A nanobody against the damage-inducible protein DinB

A tryptophan on one helix was the most distinctive residue of this largely helical site on DinB, a protein from Gemmatimonadota. Every structure and every effect on binding described here came from computation, with no experiment behind it.

Target sequence: MLPHLVRLFAHIRWADGILSDALARTPTPPAECIREYAHILGADETWLSRLTQRPPRVPVWPALALPELTSLAADVHAGFDRYLADIDERSLASDVAYVNSAGQSFRTPAGEILLHITLHAQYHRGKINLLLRQAGLQPAPTDYIAFVRGVEAAVTPPSGAR

Starting nanobody: QVQLQESGGGLVQAGGSLRLSCAASGSTFSIFVVGWYRQAPGKEREQVAGIAFYGKTGYADSVKGRFTISRDNDTVYLQMNSLKPEDTAVYYCAAPTFGSFRRGEGPKYWGQGTQVTVSS

Predicted complex (target, then binder):
């Protein structure tokens, strides 16, 4: 399980970069796109804070501009990389205790939390791409298989080159 | 910034073996892929092997079955067996940044290179 999660979190870094670059190139990105991207990162920070037993640095729906979101993305990505480097397959089965925004207590295996982080982010990236299209802007696709194909191309030397 | 340093080059007879190492230092969390490249005198630099952070590998046809790329933490290795005079080149390890990778651009971090000379 752990090697697959490591690949999914590498996809997160790639996919967030794809969307951040697209939003930065747009002179007036739709406010709804910025809110959705902020939510991806606010949720990332919230879950990382639960996994590492510290207070979150931002709310789940932070009101941040794109430069601050770029900094937050770098912080949460590095935090996930450190967390994943420090755990093993046994750690994935261990429960993480947390309290949600409604005050309800939960205990959830770390592996399920990590999987949720990847799925939740991709769900909201789908929303961002729909909002870009509705605004007449070019979507920035973040499909996992496109990431995999890019890695395969990068490790495979070109055959029969000029 | 990421710093890459090759080692393990040298002079070897045809049919012999060498193992190259690529040590990474600095902010290595951003490395998705490491490639081994070579440049023979009078030729363009070419990729001979690549390895993804999760272990997927790729090889040029000219080295398949003879070269093996592997990774251990921040070190990438190139095991070169059954060496031929045609393998004589300067060997470089290289890696893209996250940005250059997602834009489909080539490597941005390059080592200084290590000479491999295969005599007959």
């Amino acid at each position: 399980m752990l090697p697959h999660l490591v690949r999914l979190f590498a996809h997160i870094r790639w996919a967030d970069g794809i969307l951040s670059d697209a939003l930065a190139r747009t002179p007036t990105p739709p406010a709804e796109c910025i809110r959705e991207y902020a939510h991806i990162l606010g949720a990332d920070e919230t879950w990382l804070s639960r996994l590492t037993q510290r207070p979150p640095r931002v709310p789940v729906w932070p009101a941040l501009a794109l430069p601050e979101l770029t900094s937050l993305a770098a912080d949460v990505h590095a935090g996930f990389d450190r967390y994943l480097a420090d755990i093993d397959e046994r750690s994935l089965a261990s429960d993480v205790a947390y309290v949600n925004s409604a005050g309800q207590s939960f205990r959830t295996p770390a592996g399920e939390i990590l999987l949720h982080i990847t799925l939740h982010a991709q769900y909201h990236r789908g929303k961002i791409n729909l909002l870009l299209r509705q605004a007449g802007l070019q979507p920035a696709p973040t499909d996992y298989i496109a990431f995999v194909r890019g890695v395969e191309a990068a490790v495979t030397p070109p055959s029969g080159a000029r | 910034q990421v710093q890459l340093q090759e080692s393990g080059g040298g002079l070897v007879q045809a049919g012999g073996s060498l193992r190259l190492s690529c040590a990474a230092s600095g902010s290595t969390f951003s490395i998705f892929v490491v490639g081994w490249y070579r440049q023979a005198p009078g030729k363009e630099r070419e990729q001979v092997a690549g390895i993804a952070f999760y272990g997927k590998t790729g090889y040029a046809d000219s080295v398949k079955g003879r070269f093996t790329i592997s990774r251990d933490n921040d070190t990438v290795y190139l095991q070169m067996n059954s060496l031929k005079p045609e393998d004589t080149a300067v060997y470089y390890c290289a890696a893209p940044t996250f940005g250059s990778f997602r834009r489909g651009e080539g490597p941005k971090y390059w080592g200084q290179g290590t000479q491999v000379t295969v005599s007959s």

Residues are numbered sequentially along each chain, not by an antibody scheme. The tryptophan, target Trp14, lay in a stretch running from Val6 to Asp21, and a second stretch of the site began at Phe147. Each round mutated the parent, meaning the best nanobody so far, and was compared with it.

Round 1. Predicted affinity after Gly50→Arg and Gly58→Asp was greatly reduced. Both glycines lay in CDR2, where Gly50 made a backbone-to-backbone hydrogen bond with target Val155 and Gly58 grazed target Val155, Thr156 and Pro157. The variant could not be placed reliably. Charged side chains may have crowded this close approach, and the parent was kept.

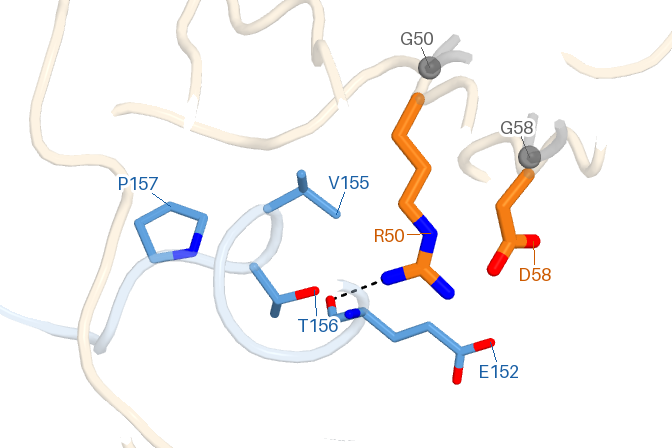
Gly50→Arg and Gly58→Asp beside target Glu152, Val155, Thr156 and Pro157, with old side chains gray, new ones orange and target residues blue. The close-ups each come from a single predicted structure, whose polar contacts are dashed; the discussion ignores those that don't recur across predictions.

Round 2. Under Tyr54→Met and Phe101→Leu, modelled affinity held about steady. In CDR2, Met54 kept the tyrosine's contact with target Arg7 but lost Val151. In CDR3, Phe101 had packed against target Trp14, Phe147, Gly150, Val151 and Ala154, whereas the smaller leucine reached only Val151. Binder Phe53 also left target Ala10. The contacts did not explain why these losses cost so little. Neither mutation was retained.

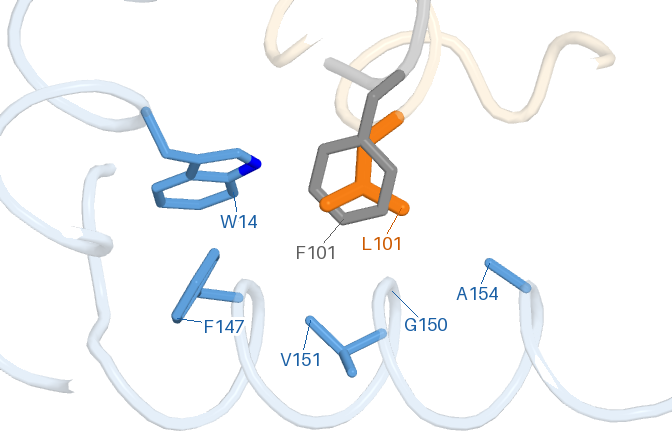
Phe101→Leu with target Trp14, Phe147, Gly150, Val151 and Ala154.

Round 3. The Gly58→Asp variant, set against the parent, was a weaker predicted binder. The aspartate pressed against target Val155, Thr156 and Pro157, hydrogen-bonded to Thr156 and formed a salt bridge with target Arg162. Those gains perhaps failed to repay the cost of stripping water from a charge or giving up glycine's flexibility. The mutation was dropped, though its milder effect alone suggested that Arg50 had contributed in round 1.

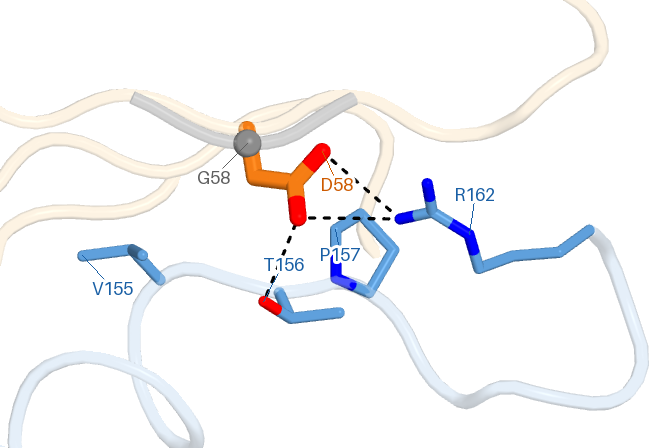
Gly58→Asp with target Val155, Thr156, Pro157 and Arg162.

Round 4. With Phe53→Tyr, computed binding remained essentially unchanged. This CDR2 ring had rested on target Val6, Arg7 and Ala10; with a hydroxyl added, it retained only Val6. The lost packing apparently mattered little, and the parent stood.

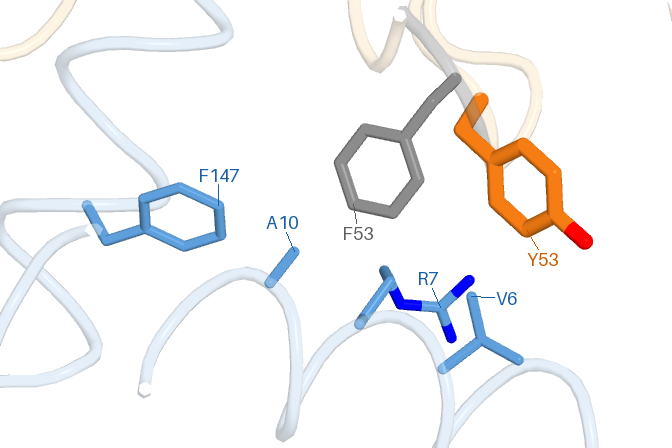
Phe53→Tyr with target Val6, Arg7, Ala10 and Phe147.

Round 5. After Gly58→Met, predicted affinity fell sharply. Where glycine had brushed target Val155 to Pro157, methionine gave no dependable model of the complex and was discarded. Because this side chain was neutral, charge alone seemed unlikely to explain the trouble at position 58. Limited room or a backbone shape suited to glycine fitted both results.

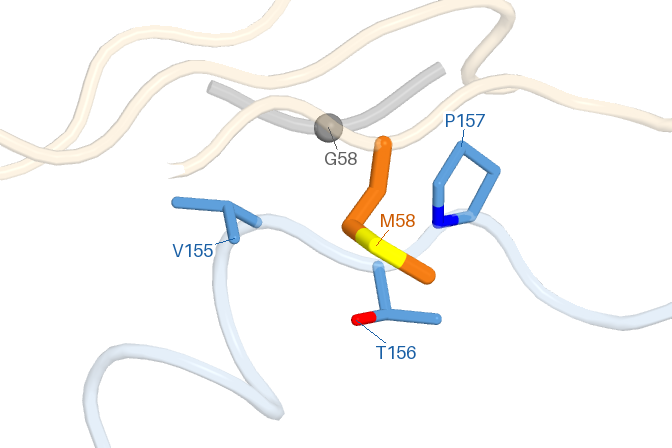
Gly58→Met with target Val155, Thr156 and Pro157.

Round 6. Under Gly50→Tyr and Arg102→Pro, modelled affinity went far down. Arg102, in CDR3, had packed against target Gly17 and Ile18, hydrogen-bonded to the Gly17 backbone and formed a salt bridge with target Asp21. Proline lacks that reach and charge, while tyrosine added bulk beside the backbone bond to target Val155. With no trustworthy binding geometry, neither could be singled out, and both were dropped.

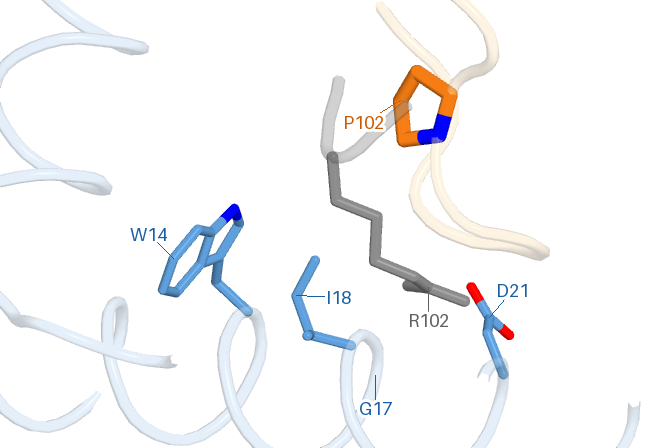
Arg102→Pro, with the variant laid onto the parent's pose, beside target Trp14, Gly17, Ile18 and Asp21.

Round 7. The Phe98→Trp variant was predicted to bind more strongly than the parent. This CDR3 phenylalanine had packed only against target Arg13, but the larger indole also reached Ala10, Trp14 and Phe147. Covering more of this nonpolar surface probably outweighed binder Phe32 losing its contact with target Phe147. The variant became the parent.

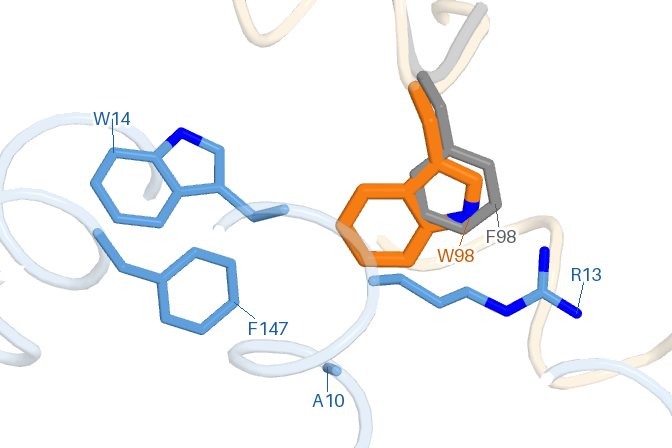
Phe98→Trp with target Ala10, Arg13, Trp14 and Phe147.

Round 8. With Thr57→Gly and Phe101→Tyr, computed binding deteriorated greatly. Position 57, in CDR2, only skimmed target Val155 before and after. Tyr101 gained hydrogen bonds to the backbone of target Gly150 and Val151 but lost Phe147. In CDR1, Phe29 left target Val6 and Leu84, and Val33 left target Ala154. The hydroxyl may have displaced the ring, or glycine may have loosened CDR2. Neither was kept.

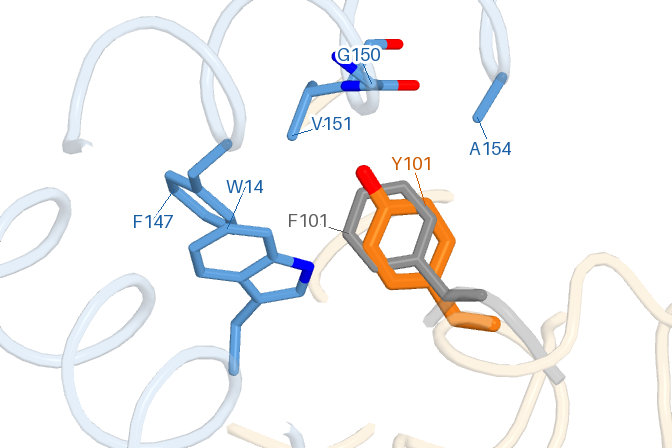
Phe101→Tyr with target Trp14, Phe147, Gly150, Val151 and Ala154.

Round 9. Predicted affinity after Ala52→Lys was much lower. The CDR2 alanine had lightly touched target Val151 and Val155. Lysine packed against target Glu152 and Val155, and the nanobody shifted. Binder Phe32 and Val33 found new contacts, but the hydrogen bonds from framework Gln47 to the target Ala154 backbone and from Gly50 to target Val155 disappeared. The long side chain probably pushed CDR2 out of register, so alanine stayed.

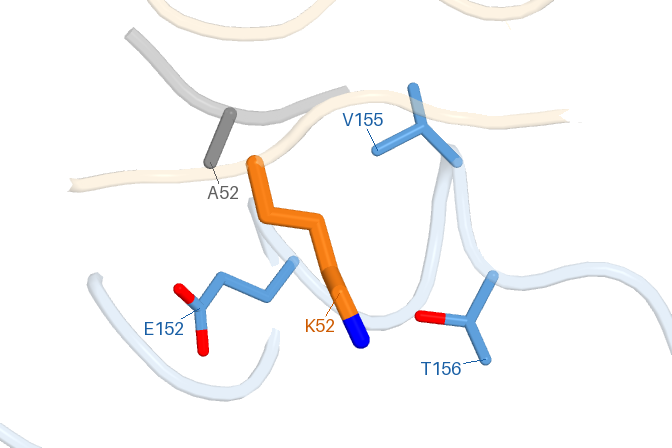
Ala52→Lys, with the old binder laid onto the new pose, beside target Glu152, Val155 and Thr156.

Round 10. Under Pro96→Leu, modelled affinity went up. The CDR3 proline had made no lasting target contact, and leucine merely grazed target Ala154. Meanwhile, binder Phe29 exchanged target Val6 and Leu84 for Arg13 and Ala78, gaining a backbone hydrogen bond to Arg13, and binder Phe53 left Val6. The benefit was probably indirect, with the loops settling differently once freed from proline's constraint. Leu96 was carried forward.

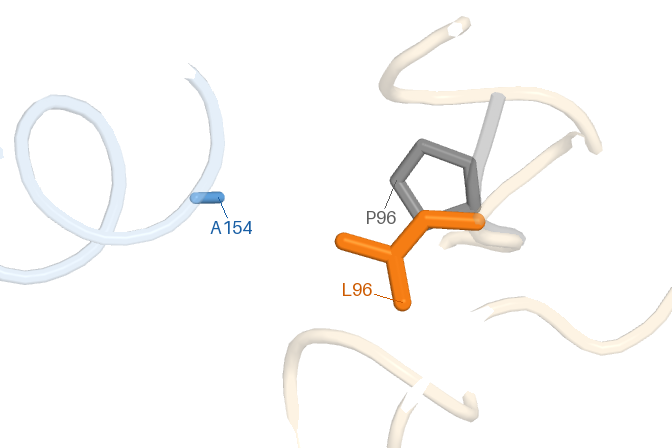
Pro96→Leu with target Ala154.

Round 11. The Tyr59→Phe variant was roughly the parent's equal in predicted binding. Either ring at this CDR2 position made only glancing contact with target Val155, Thr156 and Pro157, so the hydroxyl appeared to contribute little. The parent was unchanged.

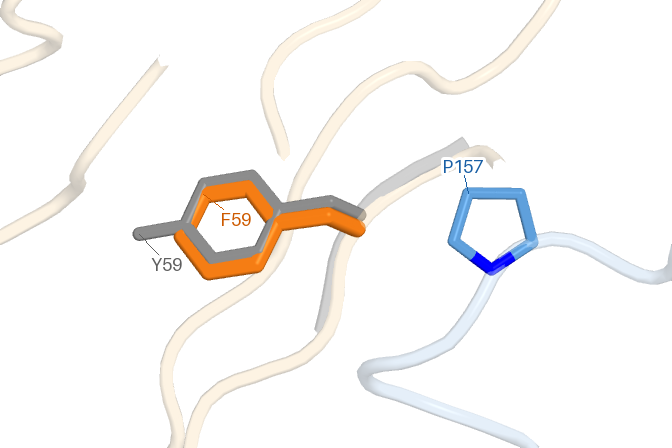
Tyr59→Phe with target Pro157.

Round 12. With Phe32→Trp, computed binding worsened markedly. The CDR1 phenylalanine had packed against target Phe147 and Val151. Tryptophan kept Phe147 but traded Val151 for Ala10 and Arg13, while binder Trp98 lost target Ala10 and Trp14, and Phe29 lost target Asp81. The two indoles seemed to compete for one patch, and Phe32 was retained.

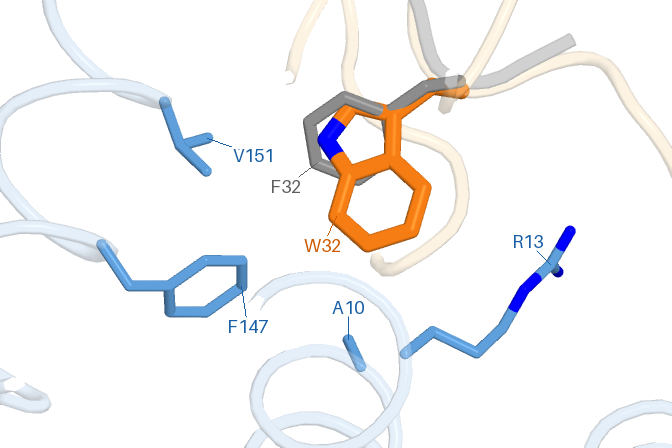
Phe32→Trp with target Ala10, Arg13, Phe147 and Val151.

Round 13. After Gly58→Tyr, predicted affinity dropped steeply. The ring lay against target Val155, Thr156 and Pro157, far more contact than glycine had offered. Binder Tyr54 gained target Phe147 and Val151, but Gln47 lost its hydrogen bond to target Ala154, Phe32 left target Phe147, and Phe29 left target Asp81. As with aspartate and methionine, a side chain here seemed hard to accommodate, so glycine stayed.

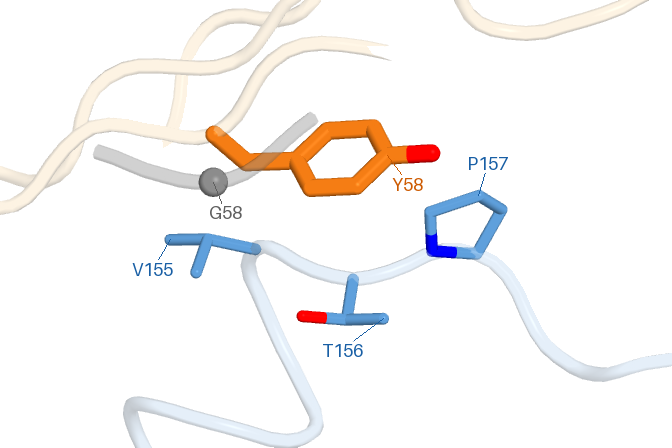
Gly58→Tyr with target Val155, Thr156 and Pro157.

Round 14. Under Val33→Ala and Arg102→Met, modelled affinity declined heavily. Shortening Val33 left only a faint touch on target Val155. Met102 kept packing against target Gly17 but gave up Trp14, Ile18, the backbone hydrogen bond and the Asp21 salt bridge. Binder Phe29 also lost its bond to target Arg13. Lost packing and lost charge pairing were both plausible causes, and the pair was discarded.

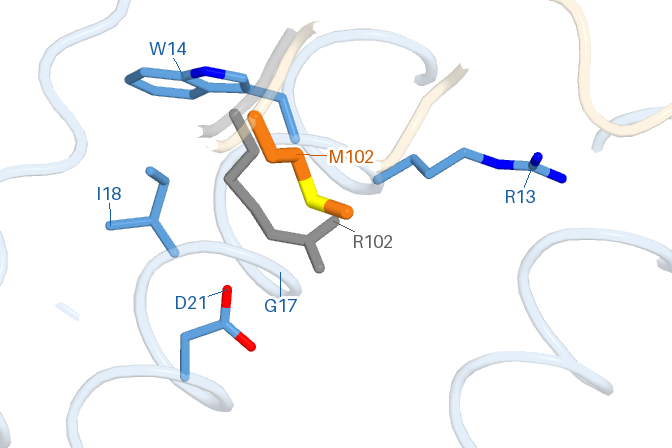
Arg102→Met with target Arg13, Trp14, Gly17, Ile18 and Asp21.

Round 15. The variant carrying Phe29→Ser and Phe53→Ser was a stronger predicted binder than the parent. Ser29 kept the backbone hydrogen bond to target Arg13 while shedding the ring's packing on Arg13, Ala78 and Asp81. Ser53 let go of target Ala10, and Arg102 lost its hydrogen bond to target Gly17. Binder Tyr54, however, gained target Phe147 and Val151. Removing bulk may have let it settle, but the same contacts had appeared in round 13, so they did not explain the gain alone. Both serines were kept, their separate effects unknown.

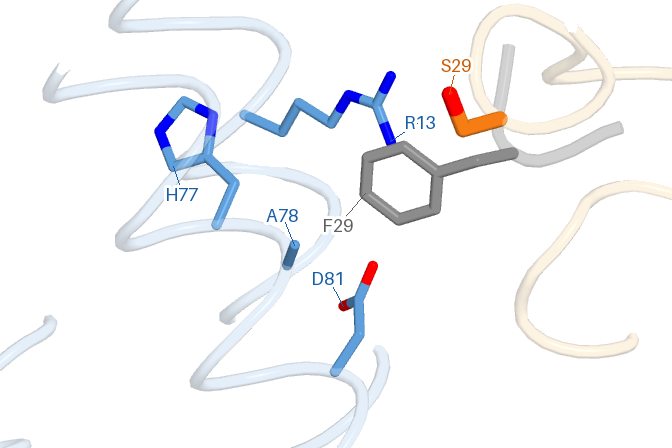
Phe29→Ser with target Arg13, His77, Ala78 and Asp81.

The best design overall combined Phe29→Ser, Phe53→Ser, Pro96→Leu and Phe98→Trp. Its interface was modelled with confidence, and its predicted binding was far better than the starting nanobody's.

Final nanobody: QVQLQESGGGLVQAGGSLRLSCAASGSTSSIFVVGWYRQAPGKEREQVAGIASYGKTGYADSVKGRFTISRDNDTVYLQMNSLKPEDTAVYYCAALTWGSFRRGEGPKYWGQGTQVTVSS

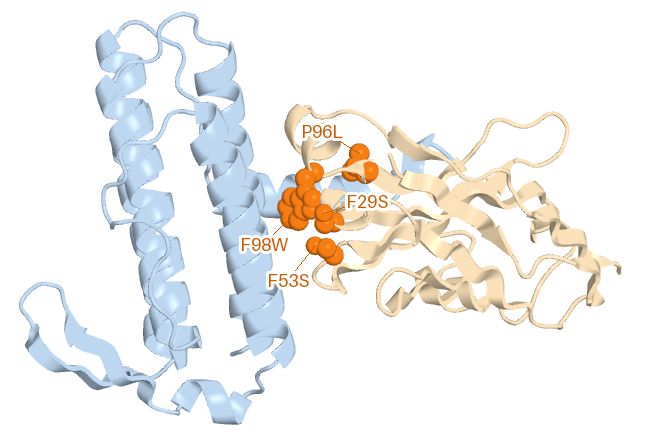
The whole final complex, with the target pale blue, the binder pale orange and side chains that differ from the start as orange spheres.

The predictions favored an aromatic core on the binder: Trp98 against target Ala10, Arg13 and Trp14, with Phe32, Tyr54 and Phe101 around target Phe147 and Val151, although Met54 with Leu101 was tolerated. Binder Val33 supplied compact nonpolar packing on target Ala154 and Val155, and Arg102 supplied a long, positive side chain for target Asp21, though both were changed only in pairs. Leucine was preferred to proline at 96, and serines together to rings at 29 and 53.

Along target Ala154 to Pro157, the models favored a close approach, with small residues at binder positions 50, 52 and 58 and intact hydrogen bonds from Gln47 and Gly50 to the target backbone. They argued against adding bulk there, even when it brought new contacts, and against placing a second tryptophan at 32 beside Trp98.